Nanobody mutations against a stress-response A/B barrel protein

Target, a stress-response A/B barrel domain-containing protein from Sphingomonadaceae: MAVVAALGSSIIAGRAIAAGSGGRKQMVHHVFFWMKTPGRWTDVDKLIAGLETLRAIPEIRELRIGVPADTENRSVVDGSYGVSELMVFDTVEDQRRYQDHPIHKRFVESCGELWDRVVVYDSIDV

Starting nanobody: QVQLVESGGGSAQPGGSLRLSCAVSGSGYIPYEVGWFRQAPGKQRELVARIFSFTGRTNYADSVKGRFTISRDNGWNTVYLQSNSLKPEDSAVYYCNVGALDIATLPESDYWGQGTQVTVSS

A model of the two together, with the target as the first chain:
């Protein structure tokens, strides 16, 4: 009885080791905040400072924090938000660990009064 | 904790200039705004100029617009107030103020320097 398992192991071993560390199909957690008092710039910069503290959470692979860009005003461009947050996670489970992290909970407790609406777009790579 | 040290005060003639500096040091904080306030004897402390740490927007009191300019170095170690066309009514103690979040606890905190005297003679 010649078992073919040895052939499969050779092919997988030559390829699989690198894929586990690269995280090819990552998750994007993209958040948009509408400020409770638009135009109160201290609140905008305070929210951004609060978002910067989230960088200490180890599951976050990338964090970009922004404000609406001064691009052409087109009907498909929604520039009405005050602050944006883009995070990359390796997995959906890592995003869940982020949501439950004490640093994230403290951020919401300290900064949550600064916004009146949040919209979240969670997507997975294809 | 945050420590603020003002410098650059002193005496000036009307129409003269002074450059105030605020050295900001410490760890465990994230500043979101830095400002200059002033207080003349018998008056309440008033905002002179403010710069927002991330967006870079600035605010000025009407009484100093066009004469004073707030700026910072790239590292946010020093914030400046370039004070031109000085008037006797600009005489006051000038204070640097930082609004910051404590990284560990995230309470909002205001930090103040000791002040630097500006005196514009008549």
């Amino acid at each position: 009885m010649a078992v073919v398992a040895a052939l499969g192991s050779s092919i997988i071993a030559g390829r699989a080791i690198a894929a586990g560390s690269g995280g090819r199909k990552q998750m994007v957690h993209h958040v948009f905040f509408w400020m409770k008092t638009p135009g109160r710039w201290t609140d905008v910069d305070k929210l951004i400072a609060g978002l910067e503290t989230l960088r200490a959470i180890p599951e976050i692979r990338e964090l970009r924090i922004g404000v609406p860009a001064d691009t052409e005003n087109r009907s498909v461009v929604d520039g009405s938000y005050g602050v944006s947050e883009l995070m990359v996670f390796d997995t959906v489970e890592d995003q869940r660990r982020y949501q439950d992290h004490p640093i994230h909970k403290r951020f919401v407790e300290s900064c949550g009064e600064l916004w009146d609406r949040v919209v979240v777009y969670d997507s997975i790579d294809v | 904790q945050v420590q603020l040290v003002e410098s650059g005060g002193g005496s000036a003639q009307p129409g003269g200039s002074l450059r105030l500096s605020c050295a900001v040091s410490g760890s465990g904080y994230i500043p979101y705004e830095v400002g200059w306030f002033r207080q003349a004897p018998g008056k309440q402390r008033e905002l002179v100029a403010r710069i927002f740490s991330f967006t870079g927007r600035t605010n000025y009191a009407d009484s100093v617009k066009g004469r004073f300019t707030i700026s910072r170095d790239n590292g946010w170690n020093t914030v400046y107030l370039q004070s031109n066309s000085l008037k006797p009514e600009d005489s006051a103690v000038y204070y640097c103020n930082v609004g910051a979040l404590d990284i560990a606890t995230l309470p909002e905190s205001d930090y103040w320097g000791q002040g630097t005297q500006v005196t514009v003679s008549s």

The site is mainly helical, spanning target Trp41 to Thr53 and Arg106 to Cys111. All structures and effects here come from computation rather than measurement, and real binding may differ.

Numbering is sequential along each chain, not an antibody scheme. Residues belong to the nanobody unless marked as the target's. Each variant is built on, and compared with, the best design so far.

What does Tyr32Phe/Phe52Gly do? Tyr32 in CDR1 lies against target Asp45, Lys46 and Ala49, and Phe52 in CDR2 against target Trp41, Thr42 and Asp45.

Prediction: The pair is computed to be favorable and is kept. Phe32 retains the same partners, while Gly52 only grazes the target. Contacts are lost overall, so any benefit may come from relieved crowding or from shedding a hydroxyl that is costly to bury.

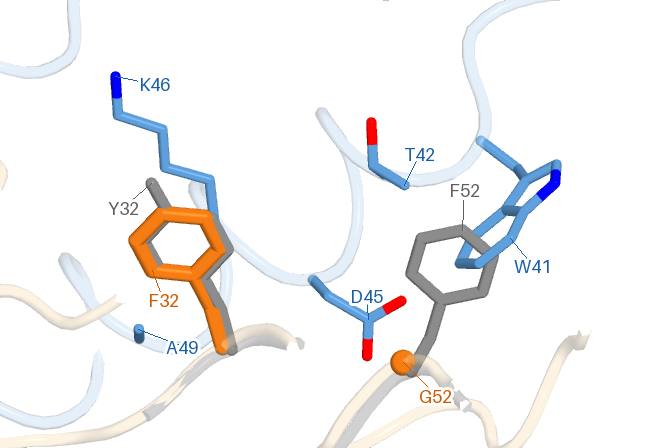
Tyr32Phe/Phe52Gly near target Trp41, Asp45 and Ala49, with old side chains gray, new ones orange and target residues blue. In every panel, a dashed line is a polar contact in that particular model; only those that persist from model to model count as bonds in the text.

How does Phe32Glu/Thr55Lys/Arg57Leu/Ile103Phe fare? Phe32 covers target Asp45, Lys46 and Ala49. Thr55 hydrogen-bonds to target Asp45, Arg57 rests on target Trp41, and Ile103 in CDR3 grazes target Thr53.

Prediction: It is strongly disfavored by the calculation, with no reliable binding pose. Placing a carboxylate near target Asp45 and removing the Thr55 hydroxyl could both contribute.

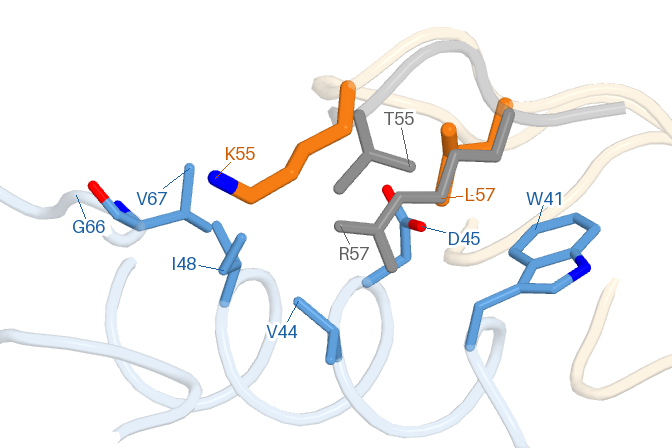
Thr55Lys/Arg57Leu, overlaid on the earlier pose, near target Trp41 and Asp45.

What follows from Phe32Gly/Ile51Val? The Phe32 ring sits on the target helix, while Ile51 hardly reaches target Trp41.

Prediction: Predicted affinity is far lower. Gly32 only brushes target Asp45 and Ala49, and Val51 has no stable contact. The missing ring is the likelier cause, since it leaves helix surface uncovered.

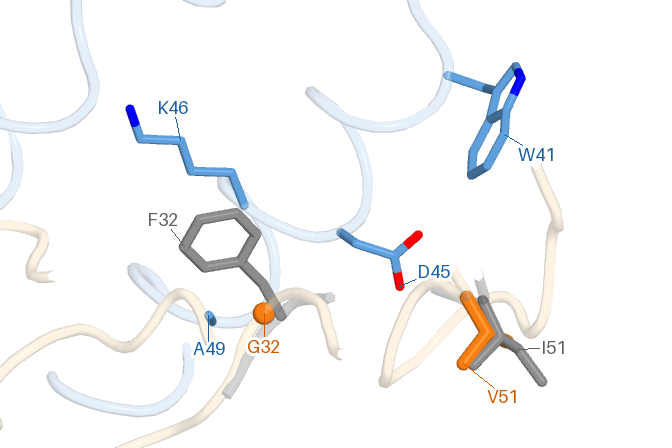
Phe32Gly/Ile51Val near target Trp41, Asp45, Lys46 and Ala49.

What about Gly52Asp/Phe54Leu? Gly52 skims target Trp41 and Asp45. Phe54 lies across target Asp45, Ile48, Ala49 and Glu52, and its backbone bonds to that aspartate.

Prediction: This variant is predicted to bind much worse, and its placement is uncertain. Asp52 may repel target Asp45, and leucine offers less flat surface than phenylalanine.

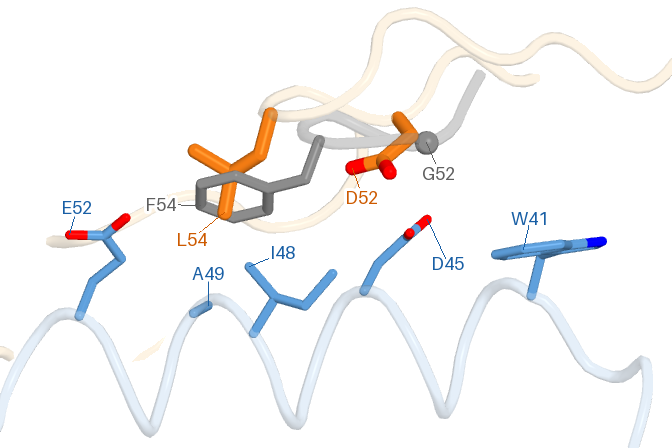
Gly52Asp/Phe54Leu near target Trp41, Asp45 and Ile48.

How does Gly99Lys/Ile103Thr compare? In CDR3, Gly99 has no stable target contact and Ile103 just reaches target Thr53.

Prediction: The calculation favors it, and both mutations carry forward. Neither new residue steadily touches the target. Leu101 gains contact with target Lys46, while Leu106 loses a backbone bond to target Ser110. These shifts do not clearly explain the gain.

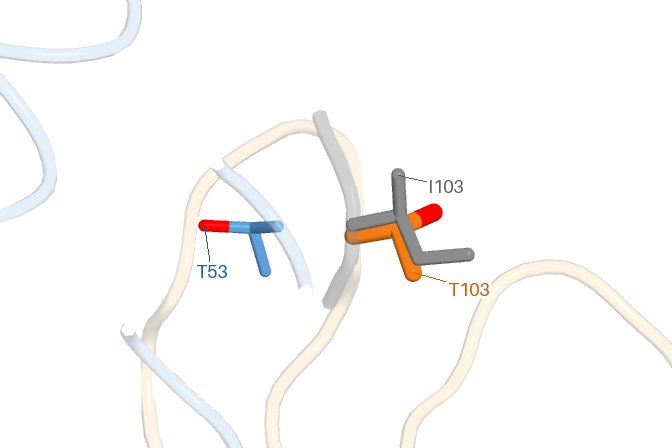
Ile103Thr near target Thr53.

What is expected of Glu33Arg/Gly52Ser/Arg57Asn/Ala104Thr? Glu33 touches target Thr42, Gly52 and Arg57 adjoin target Trp41, and the Ala104 backbone bonds to target Arg106.

Prediction: The set is computed to be highly unfavorable. Arg33 forms a salt bridge with target Asp45, and Ser52 presses against that aspartate, but the backbones of Ser53, Phe54 and Thr55 lose their hydrogen bonds to it. Thr104 loses its bond too. The new salt bridge apparently cannot compensate for the disrupted backbone network.

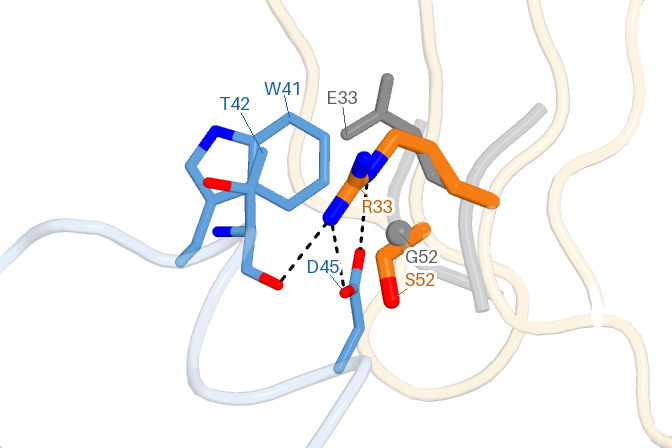
Glu33Arg/Gly52Ser near target Trp41, Thr42 and Asp45.

What does Gly52Arg/Leu106Lys do? Gly52 makes little contact, whereas Leu106 nestles among target Thr53, Arg106, Phe107 and Ser110.

Prediction: Predicted affinity falls. Arg52 hydrogen-bonds to target Thr42, but Arg50 leaves target Trp41 and Lys106 has no stable contact. A positive charge probably suits this partly nonpolar patch beside target Arg106 poorly, though Arg52 may share the blame.

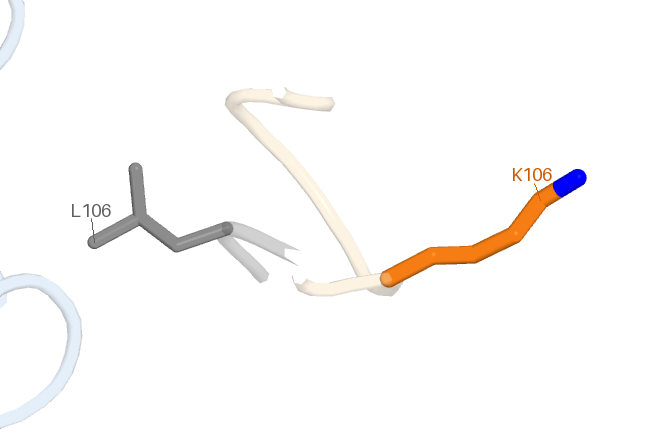
Leu106Lys, with the old binder overlaid on the new pose and no target residue close enough to draw.

How does Ser53Ile/Ser109Ala fare? Ser53 bonds to target Asp45 through its backbone, and Ser109 has no lasting contact.

Prediction: The pair is predicted to be neutral and is not kept. Ala109 stays off the target, and Ile53 makes the same bond, which needs no serine hydroxyl.

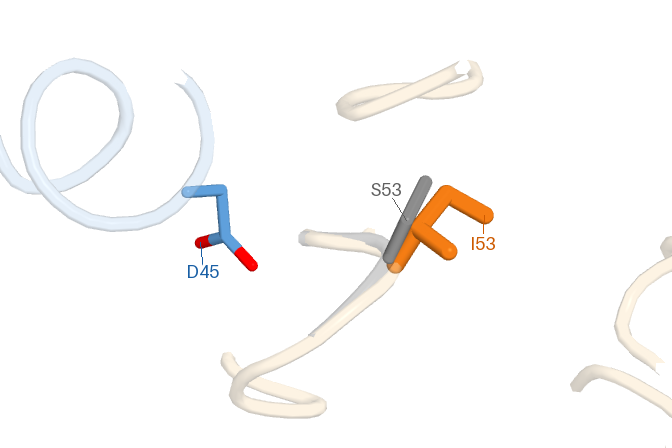
Ser53Ile near target Asp45.

What follows from Ile30Val/Gly52Phe? Ile30 in CDR1 touches target Ala49, Glu52 and Thr53, while Gly52 skims target Trp41 and Asp45.

Prediction: The variant is predicted to bind worse. The shorter Val30 reaches only target Ala49. Phe52 regains its original contacts, but Arg50 comes off target Trp41 and Glu108 stops packing on target Lys46. Reduced reach and renewed crowding are both plausible causes.

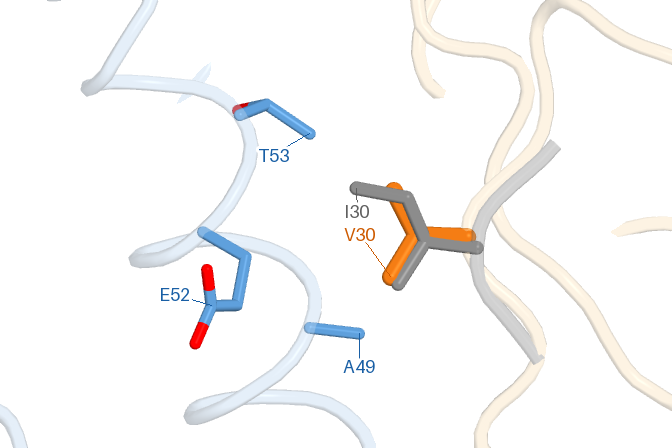
Ile30Val near target Ala49, Glu52 and Thr53.

What about Glu33Val/Ser53Ile/Pro107Ala/Asp110Ala? Glu33 rests on target Thr42, and the Ser53 backbone bonds to target Asp45. Pro107 and Asp110 lack stable target contacts.

Prediction: The combination is predicted to be beneficial and becomes the best design so far. Val33 and Ile53 preserve those contacts. Thr105 gains a backbone bond to target Ser110, while Ile30 leaves target Thr53. Less negative charge near target Asp45 or a resettled CDR3 might help, but no mutation is isolated.

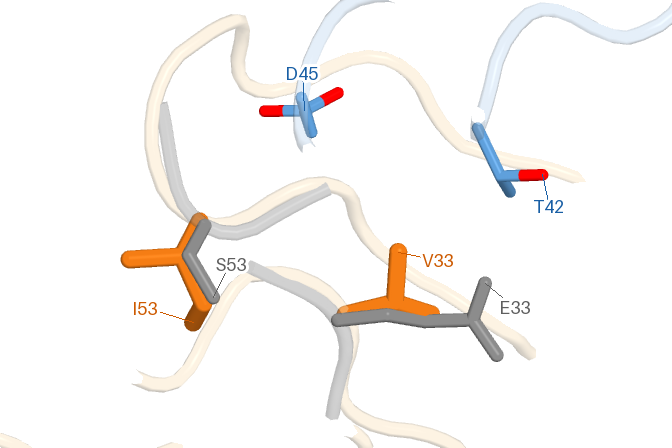
Glu33Val/Ser53Ile near target Thr42 and Asp45.

How does Arg50Phe/Gly52Phe compare? Arg50 in CDR2 leans on target Trp41, which Gly52 only brushes.

Prediction: The calculation disfavors it. Phe52 contacts target Trp41, Thr42 and Asp45, but Phe50 finds no steady partner, and the Val33 and Thr105 contacts disappear. A ring at 52 may gain surface at its neighbors' expense.

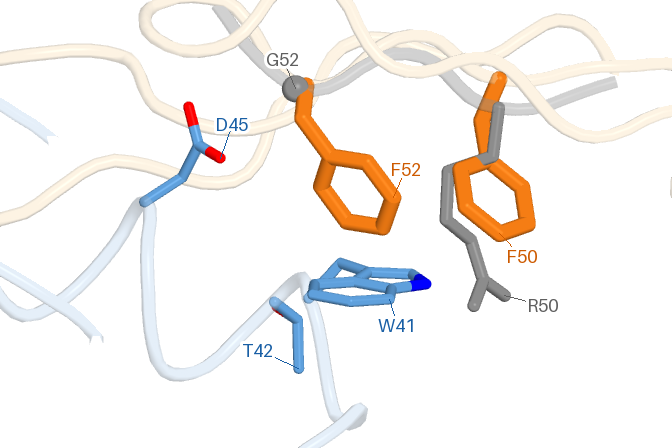
Arg50Phe/Gly52Phe near target Trp41, Thr42 and Asp45.

What is expected of Arg50Lys/Ile53Leu/Thr103Val/Leu106Ala? Arg50 touches target Trp41, the Ile53 backbone bonds to target Asp45, and Thr103 grazes target Thr53. Leu106 covers the patch around target Phe107.

Prediction: Predicted affinity is about the same, and the set is not adopted. Lys50 touches target Trp41 and Thr42, while Leu53 and Val103 behave like their predecessors. Ala106 trades its packing for a backbone bond to target Ser110. Leucine thus seems dispensable here, unless the other mutations offset its loss.

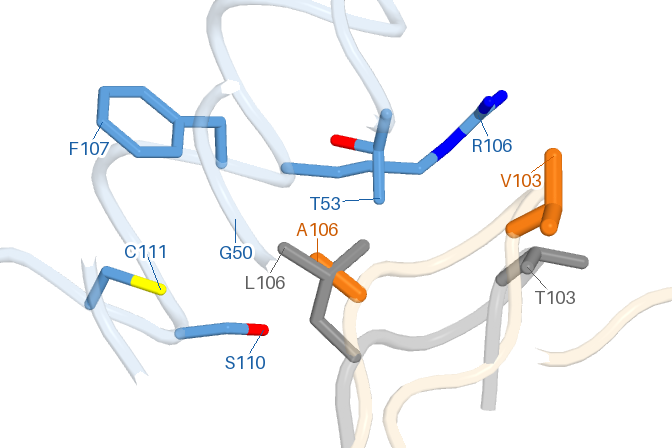
Thr103Val/Leu106Ala near target Thr53, Arg106, Phe107 and Ser110.

What does Phe32Tyr/Gly52Phe/Ile53Ser/Ala104Gly do? Phe32 lies on the target helix and Gly52 skims it. The backbones of Ile53 and Ala104 bond to target Asp45 and Arg106, respectively.

Prediction: The set is predicted to be deleterious. Tyr32 and Gly104 keep their contacts, but Ser53 loses its bond and Arg50 leaves target Trp41. Serine made that bond earlier, so the loss may reflect a loop shifted by the combined changes, including the bulk of Phe52.

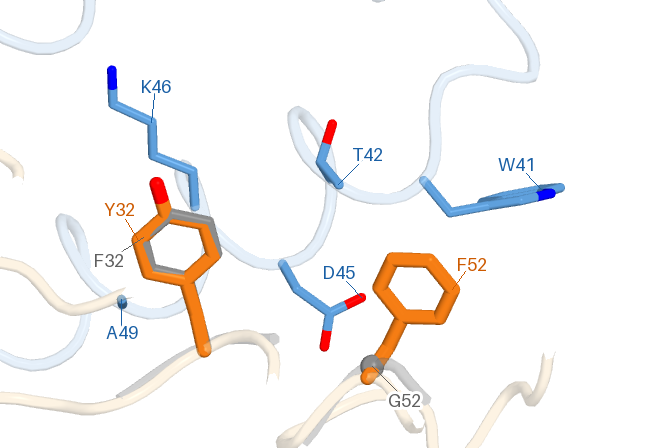
Phe32Tyr/Gly52Phe near target Trp41, Asp45 and Ala49.

How does Arg57Leu/Glu108Trp fare? Arg57 rests on target Trp41, and Glu108 in CDR3 forms a salt bridge with target Lys46.

Prediction: It is computed to be unfavorable. Both new side chains still touch the same partners, but tryptophan cannot form the salt bridge. Losing that charge pair is the simplest explanation, although Leu57 may contribute.

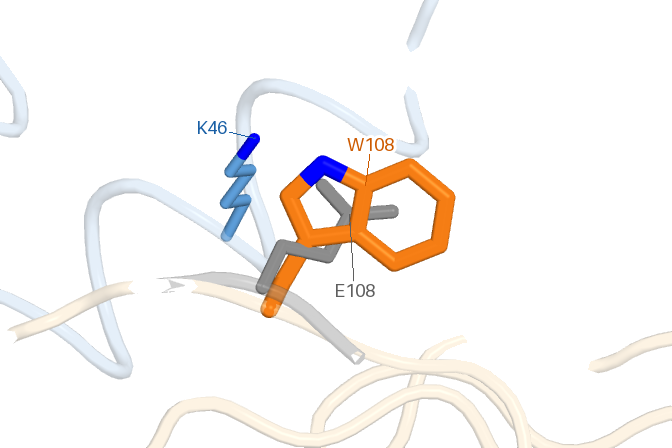
Glu108Trp near target Lys46.

What follows from Ile53Tyr/Phe54Trp? Both original residues bond to target Asp45 through their backbones, and Phe54 also covers target Ile48, Ala49 and Glu52.

Prediction: The calculation finds little difference, so the best design so far stands. Both backbone bonds survive. Trp54 retains most of the packing, though it and Phe32 lose target Ala49. A larger aromatic appears tolerated without offering an advantage.

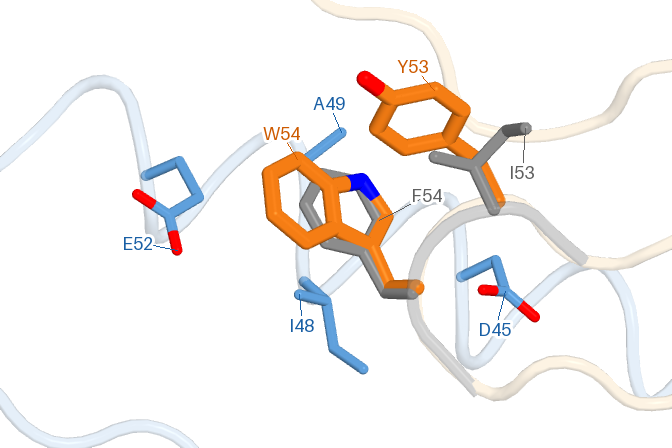
Ile53Tyr/Phe54Trp near target Asp45, Ile48, Ala49 and Glu52.

What about Gly52Val/Ala104Pro? Gly52 sits beside target Trp41 and Asp45, and the Ala104 backbone bonds to target Arg106.

Prediction: The variant is predicted to bind far worse, with no dependable pose. Branched valine may crowd CDR2, while proline restricts the backbone and could distort CDR3.

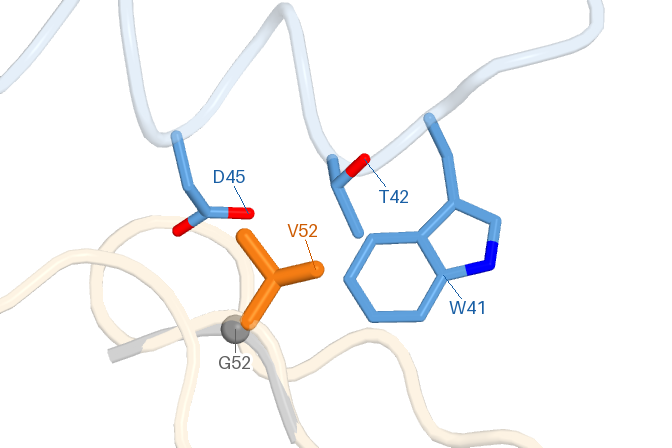
Gly52Val, overlaid on the earlier pose, near target Trp41, Thr42 and Asp45.

The best design overall carries Tyr32Phe/Glu33Val/Phe52Gly/Ser53Ile/Gly99Lys/Ile103Thr/Pro107Ala/Asp110Ala. It has a confidently modelled interface and is predicted to bind far better than the start.

Final nanobody: QVQLVESGGGSAQPGGSLRLSCAVSGSGYIPFVVGWFRQAPGKQRELVARIGIFTGRTNYADSVKGRFTISRDNGWNTVYLQSNSLKPEDSAVYYCNVKALDTATLAESAYWGQGTQVTVSS

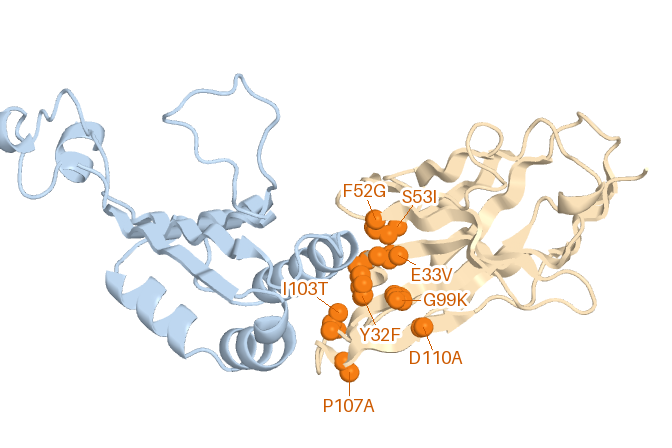
The final complex, with the target pale blue, the binder pale orange and the changed side chains as orange spheres.

The predictions favor a binder that holds target Asp45 with the backbone of positions 53 to 55 and with Thr55, flanked by aromatic rings at 32 and 54. Position 53 accepts varied side chains. Glycine is preferred at 52: every replacement comes with lower predicted affinity, though always alongside other mutations.

Around this core, the predictions favor isoleucine at 30, a long basic residue at 50 against target Trp41, and glutamate at 108 paired with target Lys46. At target Arg106 and Ser110, they favor preserved CDR3 backbone bonds and a nonpolar residue at 106. Changes to avoid, as far as these combined mutations show, are bulk at 52, glycine or glutamate at 32, proline at 104, lysine at 106, and new contacts that cost the backbone bonds to target Asp45.